User: The target is a bacterial Barstar family protein: MFALRVKIDLDQIKDWEAFHEVFFEVMGFPGFYGRNMNAWIDCMSYIDDPEAKMSKVVVKPGDILELELEGAEKFCEQSSEILKELVLCSGFVNERFISAGSETRISLIPT
The starting design is a 68-residue minibinder: QSSSSSSSSRRIKRIYIKLILQIIRKFGLNPNVSEENLKSMSEEELREALREAQREAARKKEERKRRQ

Modelled complex:
């Protein structure tokens, strides 16, 4: 089991539009990305399947994607609802992996 | 003892604790988990506690939708 760490600069995320733009750029979501959390869940659910082409950041099945959340302390105070939704929706993605029998997981690493 | 810096470790643990407590409160998870309990944990234990809180929140949210 290996981990791939991807840095998310939370200081760039001041609202939902910025959230989706940061993830679109960092993960390399496709141009048709719907910029809503259902689209985010769908794209993230395929990080272990490069043939799906839903993300340029990919891991092997069973690997961990570590989202390094830079600036998390300030973000907890200033944008707590976005952070809570990120936690919830990455949980939905992990439940999809579990239901599919996959050991791939998203892990949130606040820094 | 010549540990040069544990301030980063203490700051990181504080962030984990704050996030875990916010998630527990937001989604009505285990009400008996306290900041004192979390403060006794290592960073690795806090990371696992965050993953567990995340899983519980996702499952609870799906369960409530199905019952309504």
């Amino acid at each position: 089991m290996f981990a791939l760490r991807v840095k998310i600069d939370l200081d760039q995320i001041k609202d939902w539009e910025a959230f989706h733009e940061v993830f679109f750029e960092v993960m390399g979501f496709p141009g048709f990305y719907g910029r809503n959390m259902n689209a985010w869940i769908d794209c993230m659910s395929y990080i272990d399947d490069p043939e799906a082409k839903m993300s340029k950041v990919v891991v092997k099945p069973g690997d961990i994607l570590e989202l390094e959340l830079e600036g998390a302390e300030k973000f907890c105070e200033q944008s707590s609802e976005i952070l809570k939704e990120l936690v919830l929706c990455s949980g939905f993605v992990n439940e999809r992996f579990i239901s599919a029998g996959s050991e791939t997981r998203i892990s949130l690493i606040p820094t | 003892q010549s540990s040069s810096s544990s301030s980063s470790s203490r700051r990181i643990k504080r962030i984990y604790i704050k996030l875990i407590l916010q998630i527990i409160r937001k989604f009505g998870l285990n009400p008996n988990v306290s900041e004192e309990n979390l403060k006794s944990m290592s960073e690795e234990e806090l990371r696992e506690a965050l993953r567990e809180a995340q899983r519980e929140a996702a499952r609870k949210k799906e369960e409530r939708k199905r019952r309504q």
How does it sit?

Expert: The structures, and every effect on binding described here, come from prediction rather than laboratory testing. The binder uses its first and third helices, and any residue numbered above 70 is the target's. In the first helix, Ile15 lies against target Ala72, Glu73 and Pro110, while Leu19, Gln22, Ile23 and Phe27 cover the stretch from Leu83 to Leu88. In the third, Gln54 hydrogen-bonds to Ser90 and the Val87 backbone, Ala58 rests on Gly91 and Phe92, and Arg55 and Arg59 form salt bridges with Glu95.

User: Does Ile15Tyr make it bind better?

Expert: No, it is predicted to bind far worse. Ile15 fits against target Ala72, Glu73 and Pro110, but the tyrosine mutant has no reliable placement. The ring is probably too bulky there. The starting design remains the parent.

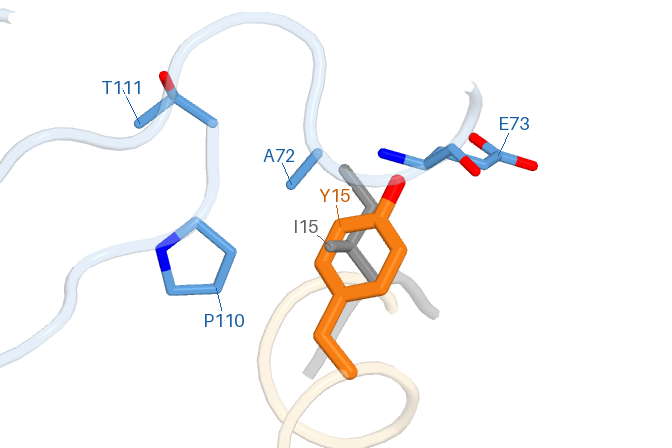
Ile15Tyr near target Ala72, Glu73, Pro110 and Thr111, with the old side chain gray, the new one orange and target residues blue. The close-ups each come from a single predicted structure, whose polar contacts are dashed; some don't hold up in repeat predictions, and the text doesn't count them.

User: Does Gln22Phe give a better or a worse binder?

Expert: A better one, as modelled. Gln22 touches only target Lys84, whereas phenylalanine also reaches Leu88. Binder Ile23 moves from Lys84 and Val87 onto Leu88, and Lys26 joins it, although Lys18 loses its salt bridge to Glu77. The ring plausibly completes a hydrophobic cluster around Leu88. This mutant becomes the parent.

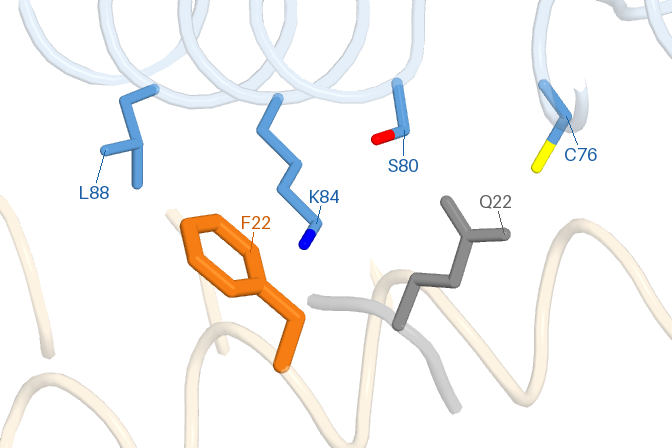
Gln22Phe with target Cys76, Ser80, Lys84 and Leu88.

User: Would Ile23Leu + Ala58Lys make binding worse or better?

Expert: Far worse, by prediction. Residue 23 trades target Leu88 for Val87, and binder Lys26 also leaves Leu88. Lys58 touches Phe92 and Glu95, as alanine does in the parent. A loosened cluster or a crowded lysine could be responsible, so the parent stays.

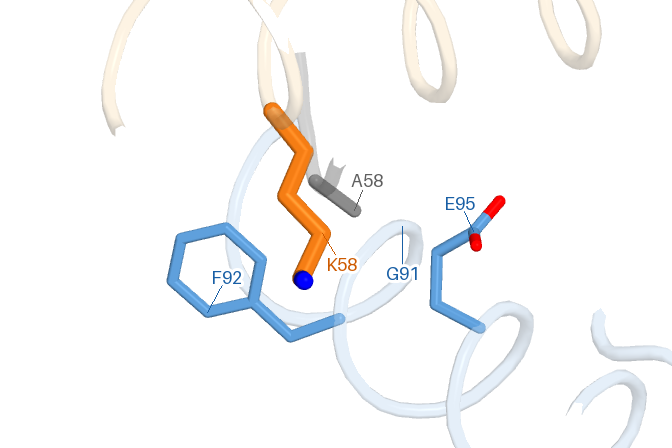
Ala58Lys with target Gly91, Phe92 and Glu95.

User: Is the Arg59Gln mutant stronger than the parent?

Expert: No, it is computed to be equivalent and isn't kept. The salt bridge to target Glu95 dwindles to a glancing contact. That bridge seems dispensable, perhaps because binder Arg55 also pairs with Glu95.

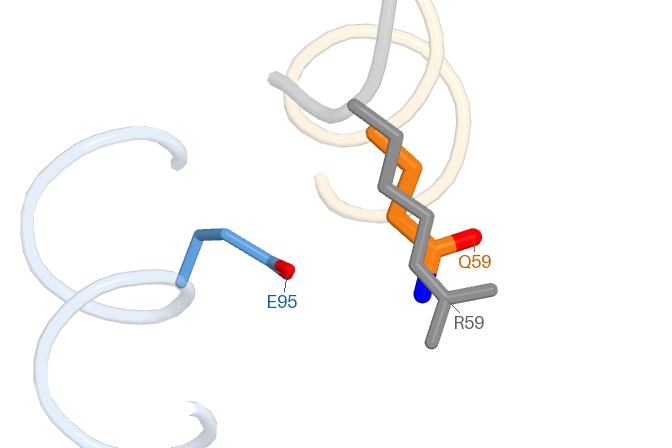
Arg59Gln with target Glu95.

User: Say whether Phe22Asp + Ala58Lys hurts or helps.

Expert: It is predicted to hurt badly, leaving no dependable pose, and is dropped. Aspartate puts a charge where the ring covers target Lys84 and Leu88, and lysine adds bulk by Phe92 and Glu95. Both mutants containing Ala58Lys fare very poorly, but neither isolates it.

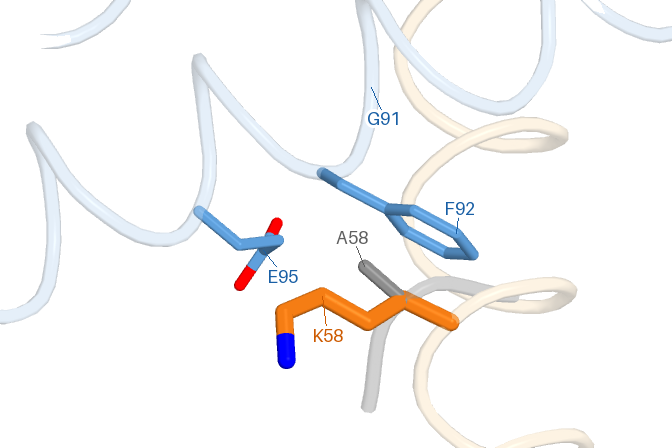
Ala58Lys beside target Gly91, Phe92 and Glu95.

User: Does binding get worse or better with Ile12Arg + Tyr16Pro?

Expert: Much worse, most likely, and the pair is discarded. Both original residues rest on target Pro110, with Ile12 also reaching Thr111, while the mutant's position is uncertain. Proline tends to break helices and arginine replaces a hydrophobic contact with a charge, so either could be the cause.

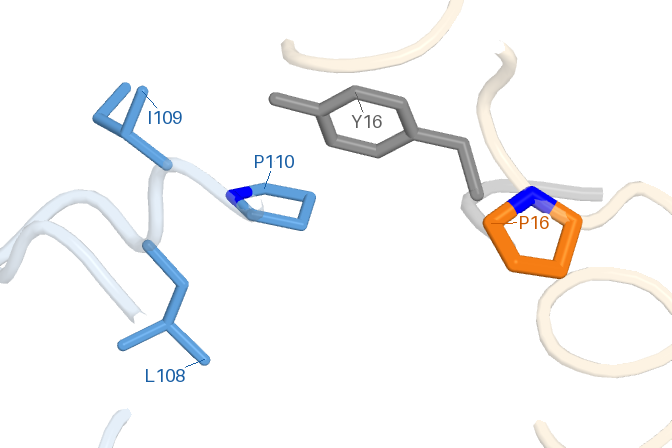
Tyr16Pro laid onto the parent's pose, with target Leu108, Ile109 and Pro110.

User: Does Ile23Val improve binding?

Expert: No, predicted binding is worse, so Ile23 stays. Valine touches target Val87 instead of Leu88, and the pose shifts. Binder Lys18 regains its bridge to Glu77, but Arg11 loses Glu73 and Ile12 loses Pro110. Leucine also misses Leu88, suggesting that isoleucine's particular shape matters here.

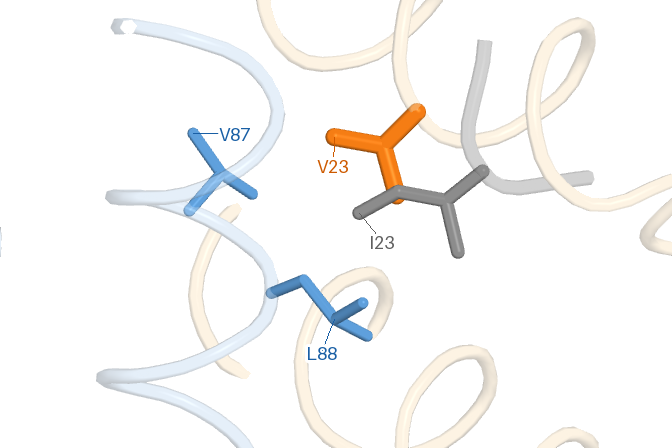
Ile23Val with target Val87 and Leu88.

User: Is the binder better or worse with Ile12Val?

Expert: Neither; it is modelled as comparable, and the parent is unchanged. The shorter side chain keeps target Pro110 and gives up Thr111, apparently a minor contact.

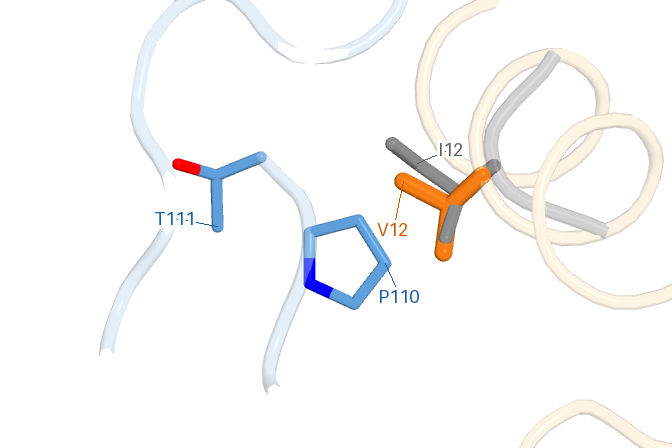
Ile12Val with target Pro110 and Thr111.

User: Would Gln1Asn + Lys61His make it worse or better?

Expert: Neither, by prediction, so they aren't adopted. Residue 1 has no lasting target contact either way. His61 keeps target Phe92 and adds Leu88, while binder Arg11 and Ile12 lose their holds on Glu73 and Pro110. Gains and losses may cancel.

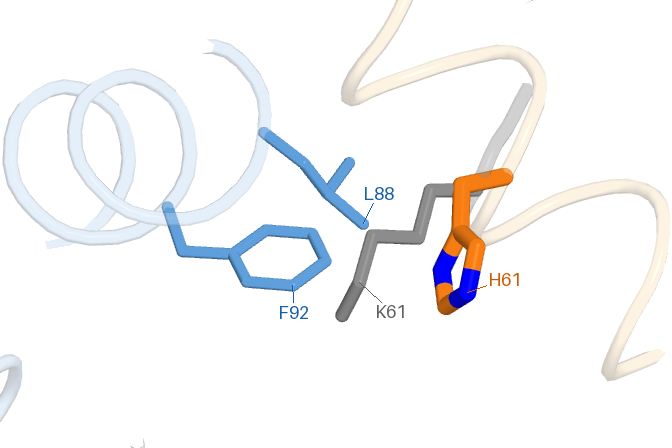
Lys61His with target Leu88 and Phe92, the old binder laid onto the new pose.

User: Is Phe22Leu + Arg55Lys stronger than the parent?

Expert: No, it is computed to be weaker and is set aside. Leu22 touches target Ser80 and Lys84 but misses Leu88. Lys55 only grazes Glu95, losing arginine's salt bridge and its contact with Ile98. Both helices give something up, so this mutant cannot apportion the loss.

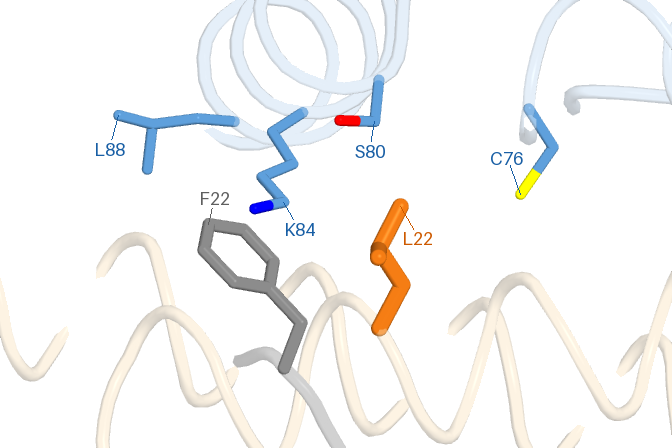
Phe22Leu with target Cys76, Ser80, Lys84 and Leu88.

User: Say whether Lys18Ile + Phe27Leu hurts or helps.

Expert: It hurts predicted binding and isn't kept. Residue 18 stays on target Cys76, but Leu27 no longer holds Leu88 as phenylalanine does. That lost contact is the likelier cause, though the mutations come together.

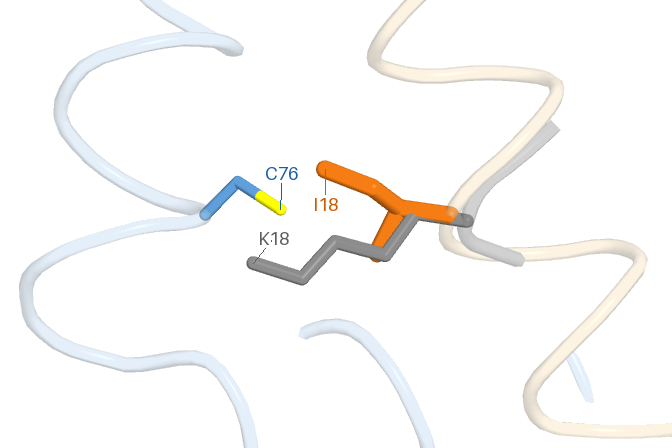
Lys18Ile with target Cys76.

User: Does binding get worse or better with Arg11Leu?

Expert: Most likely neither, so Arg11 remains. Leucine still lies against target Glu73 without forming the salt bridge, suggesting that this charge pair adds little.

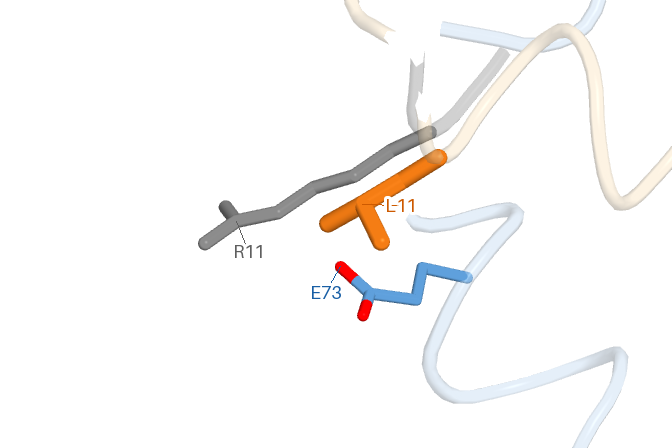
Arg11Leu with target Glu73.

User: Does Lys18Ile alone improve binding?

Expert: No, predicted binding stays about the same, as does the parent. Either side chain rests on target Cys76. That points to Phe27Leu as the costly half of the earlier pair.

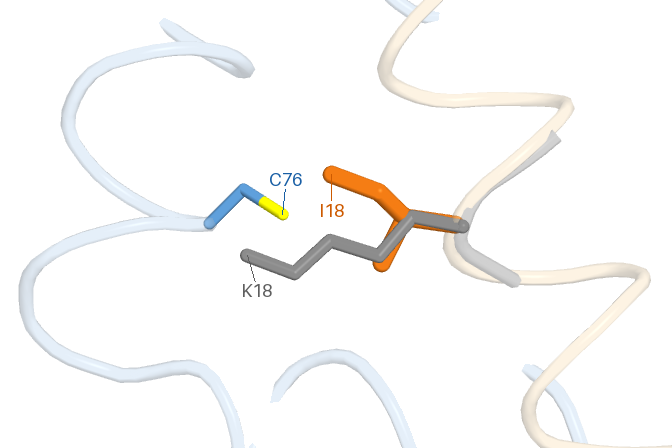
Lys18Ile as a single mutation, with target Cys76.

User: Does Tyr16Asn + Glu62Lys give a better or a worse binder?

Expert: A far worse one, as modelled, and it is dropped. Asn16 keeps target Pro110, adds a backbone hydrogen bond to it and touches Thr111. Lys62 reaches Phe92 and pairs with Glu95, where glutamate has no stable contact. However, the pose shifts, and binder Arg11 and Ile12 lose Glu73 and Pro110. The contacts don't readily explain so large a drop.

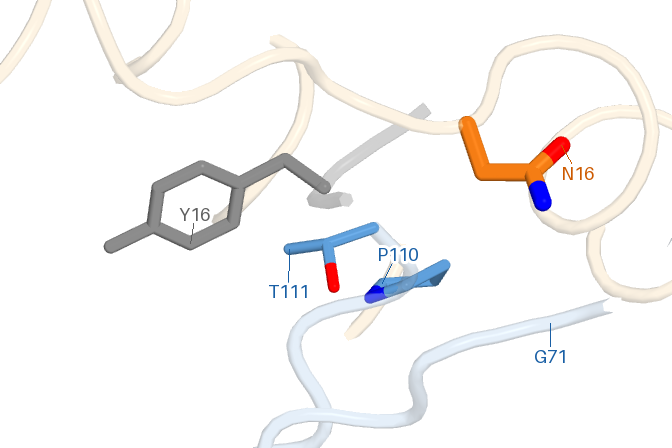
Tyr16Asn with target Gly71, Pro110 and Thr111, the old binder laid onto the new pose.

User: Would Ser8Lys + Arg51Glu make it worse or better?

Expert: Better, by prediction. Neither original residue holds a steady target contact. Now Lys8 lies against Thr111 and Glu51 hydrogen-bonds to Ser107, so both helices gain a hold on the target's C-terminal strand. Either or both may account for the improvement. This mutant becomes the parent.

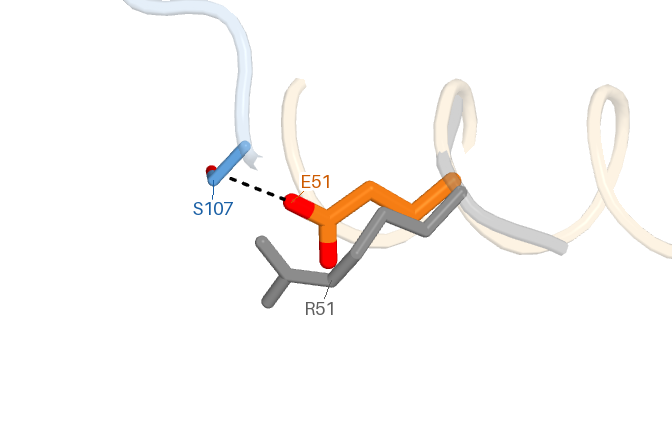
Arg51Glu with target Ser107.

User: Is the Phe22Leu mutant stronger than this parent?

Expert: No, it is computed to be far weaker, so Phe22 stays. Leucine again touches target Ser80 and Lys84 without reaching Leu88, and contacts rearrange along the first helix. With the mutation isolated, the ring's reach appears to matter more than hydrophobicity alone.

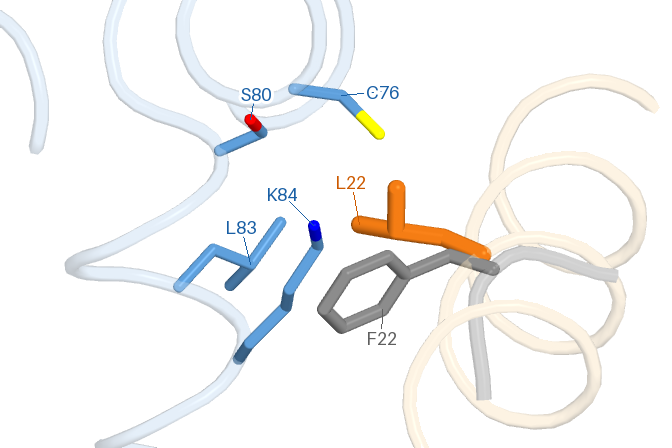
Phe22Leu with target Cys76, Ser80, Leu83 and Lys84, the old binder laid onto the new pose.

User: Say whether Ile15Leu hurts or helps.

Expert: Neither, in the prediction, and it isn't carried forward. Leucine keeps target Ala72 and Cys76 and exchanges Glu73 for Pro110. The site seems to accept an aliphatic side chain of this size, though not tyrosine.

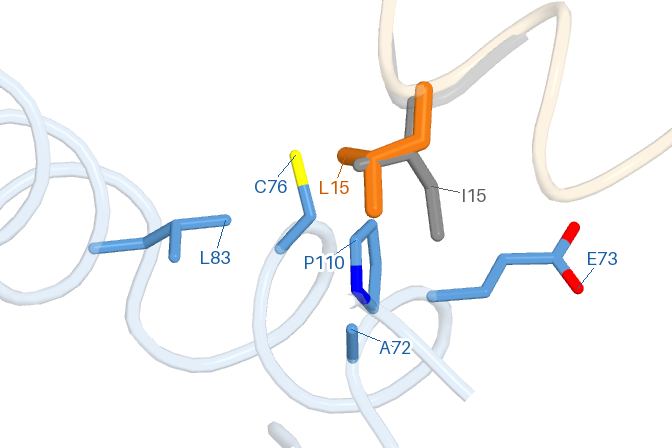
Ile15Leu with target Ala72, Glu73, Cys76, Leu83 and Pro110.

User: Which design comes out best?

Expert: The one carrying Ser8Lys + Gln22Phe + Arg51Glu, which has a confidently modelled interface and is predicted to bind far better than the start: QSSSSSSKSRRIKRIYIKLILFIIRKFGLNPNVSEENLKSMSEEELREALEEAQREAARKKEERKRRQ

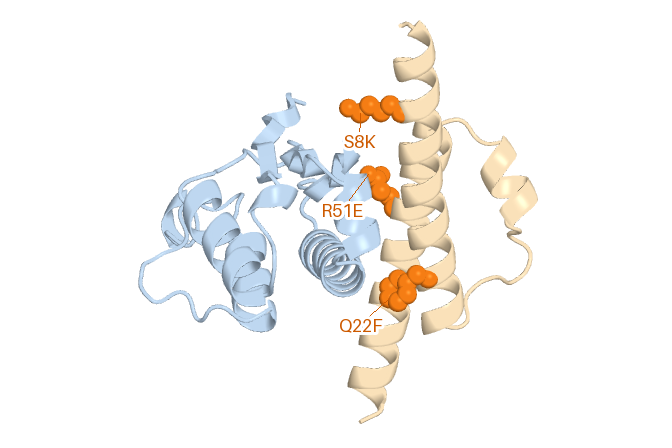
The final complex, with the target pale blue, the binder pale orange and side chains that differ from the start as orange spheres.

User: What does this target want from a binder?

Expert: The predictions favor hydrophobic cover for target Leu88, supplied by binder Phe22, Ile23 and probably Phe27. They favor isoleucine or leucine at 15, and isoleucine or valine at 12 against Pro110. Lys8 and Glu51 together help, apparently by reaching the terminal strand. Leu19 and Gln54 hold the Val87 region, but no mutant tests them. The salt bridges from Arg11 and Arg59 each look optional.

The predictions argue against tyrosine at 15 and against side chains at 22, 23 or 27 that miss Leu88. Replacing Tyr16 or putting lysine at 58 also looks risky, although those mutations appear only in combinations.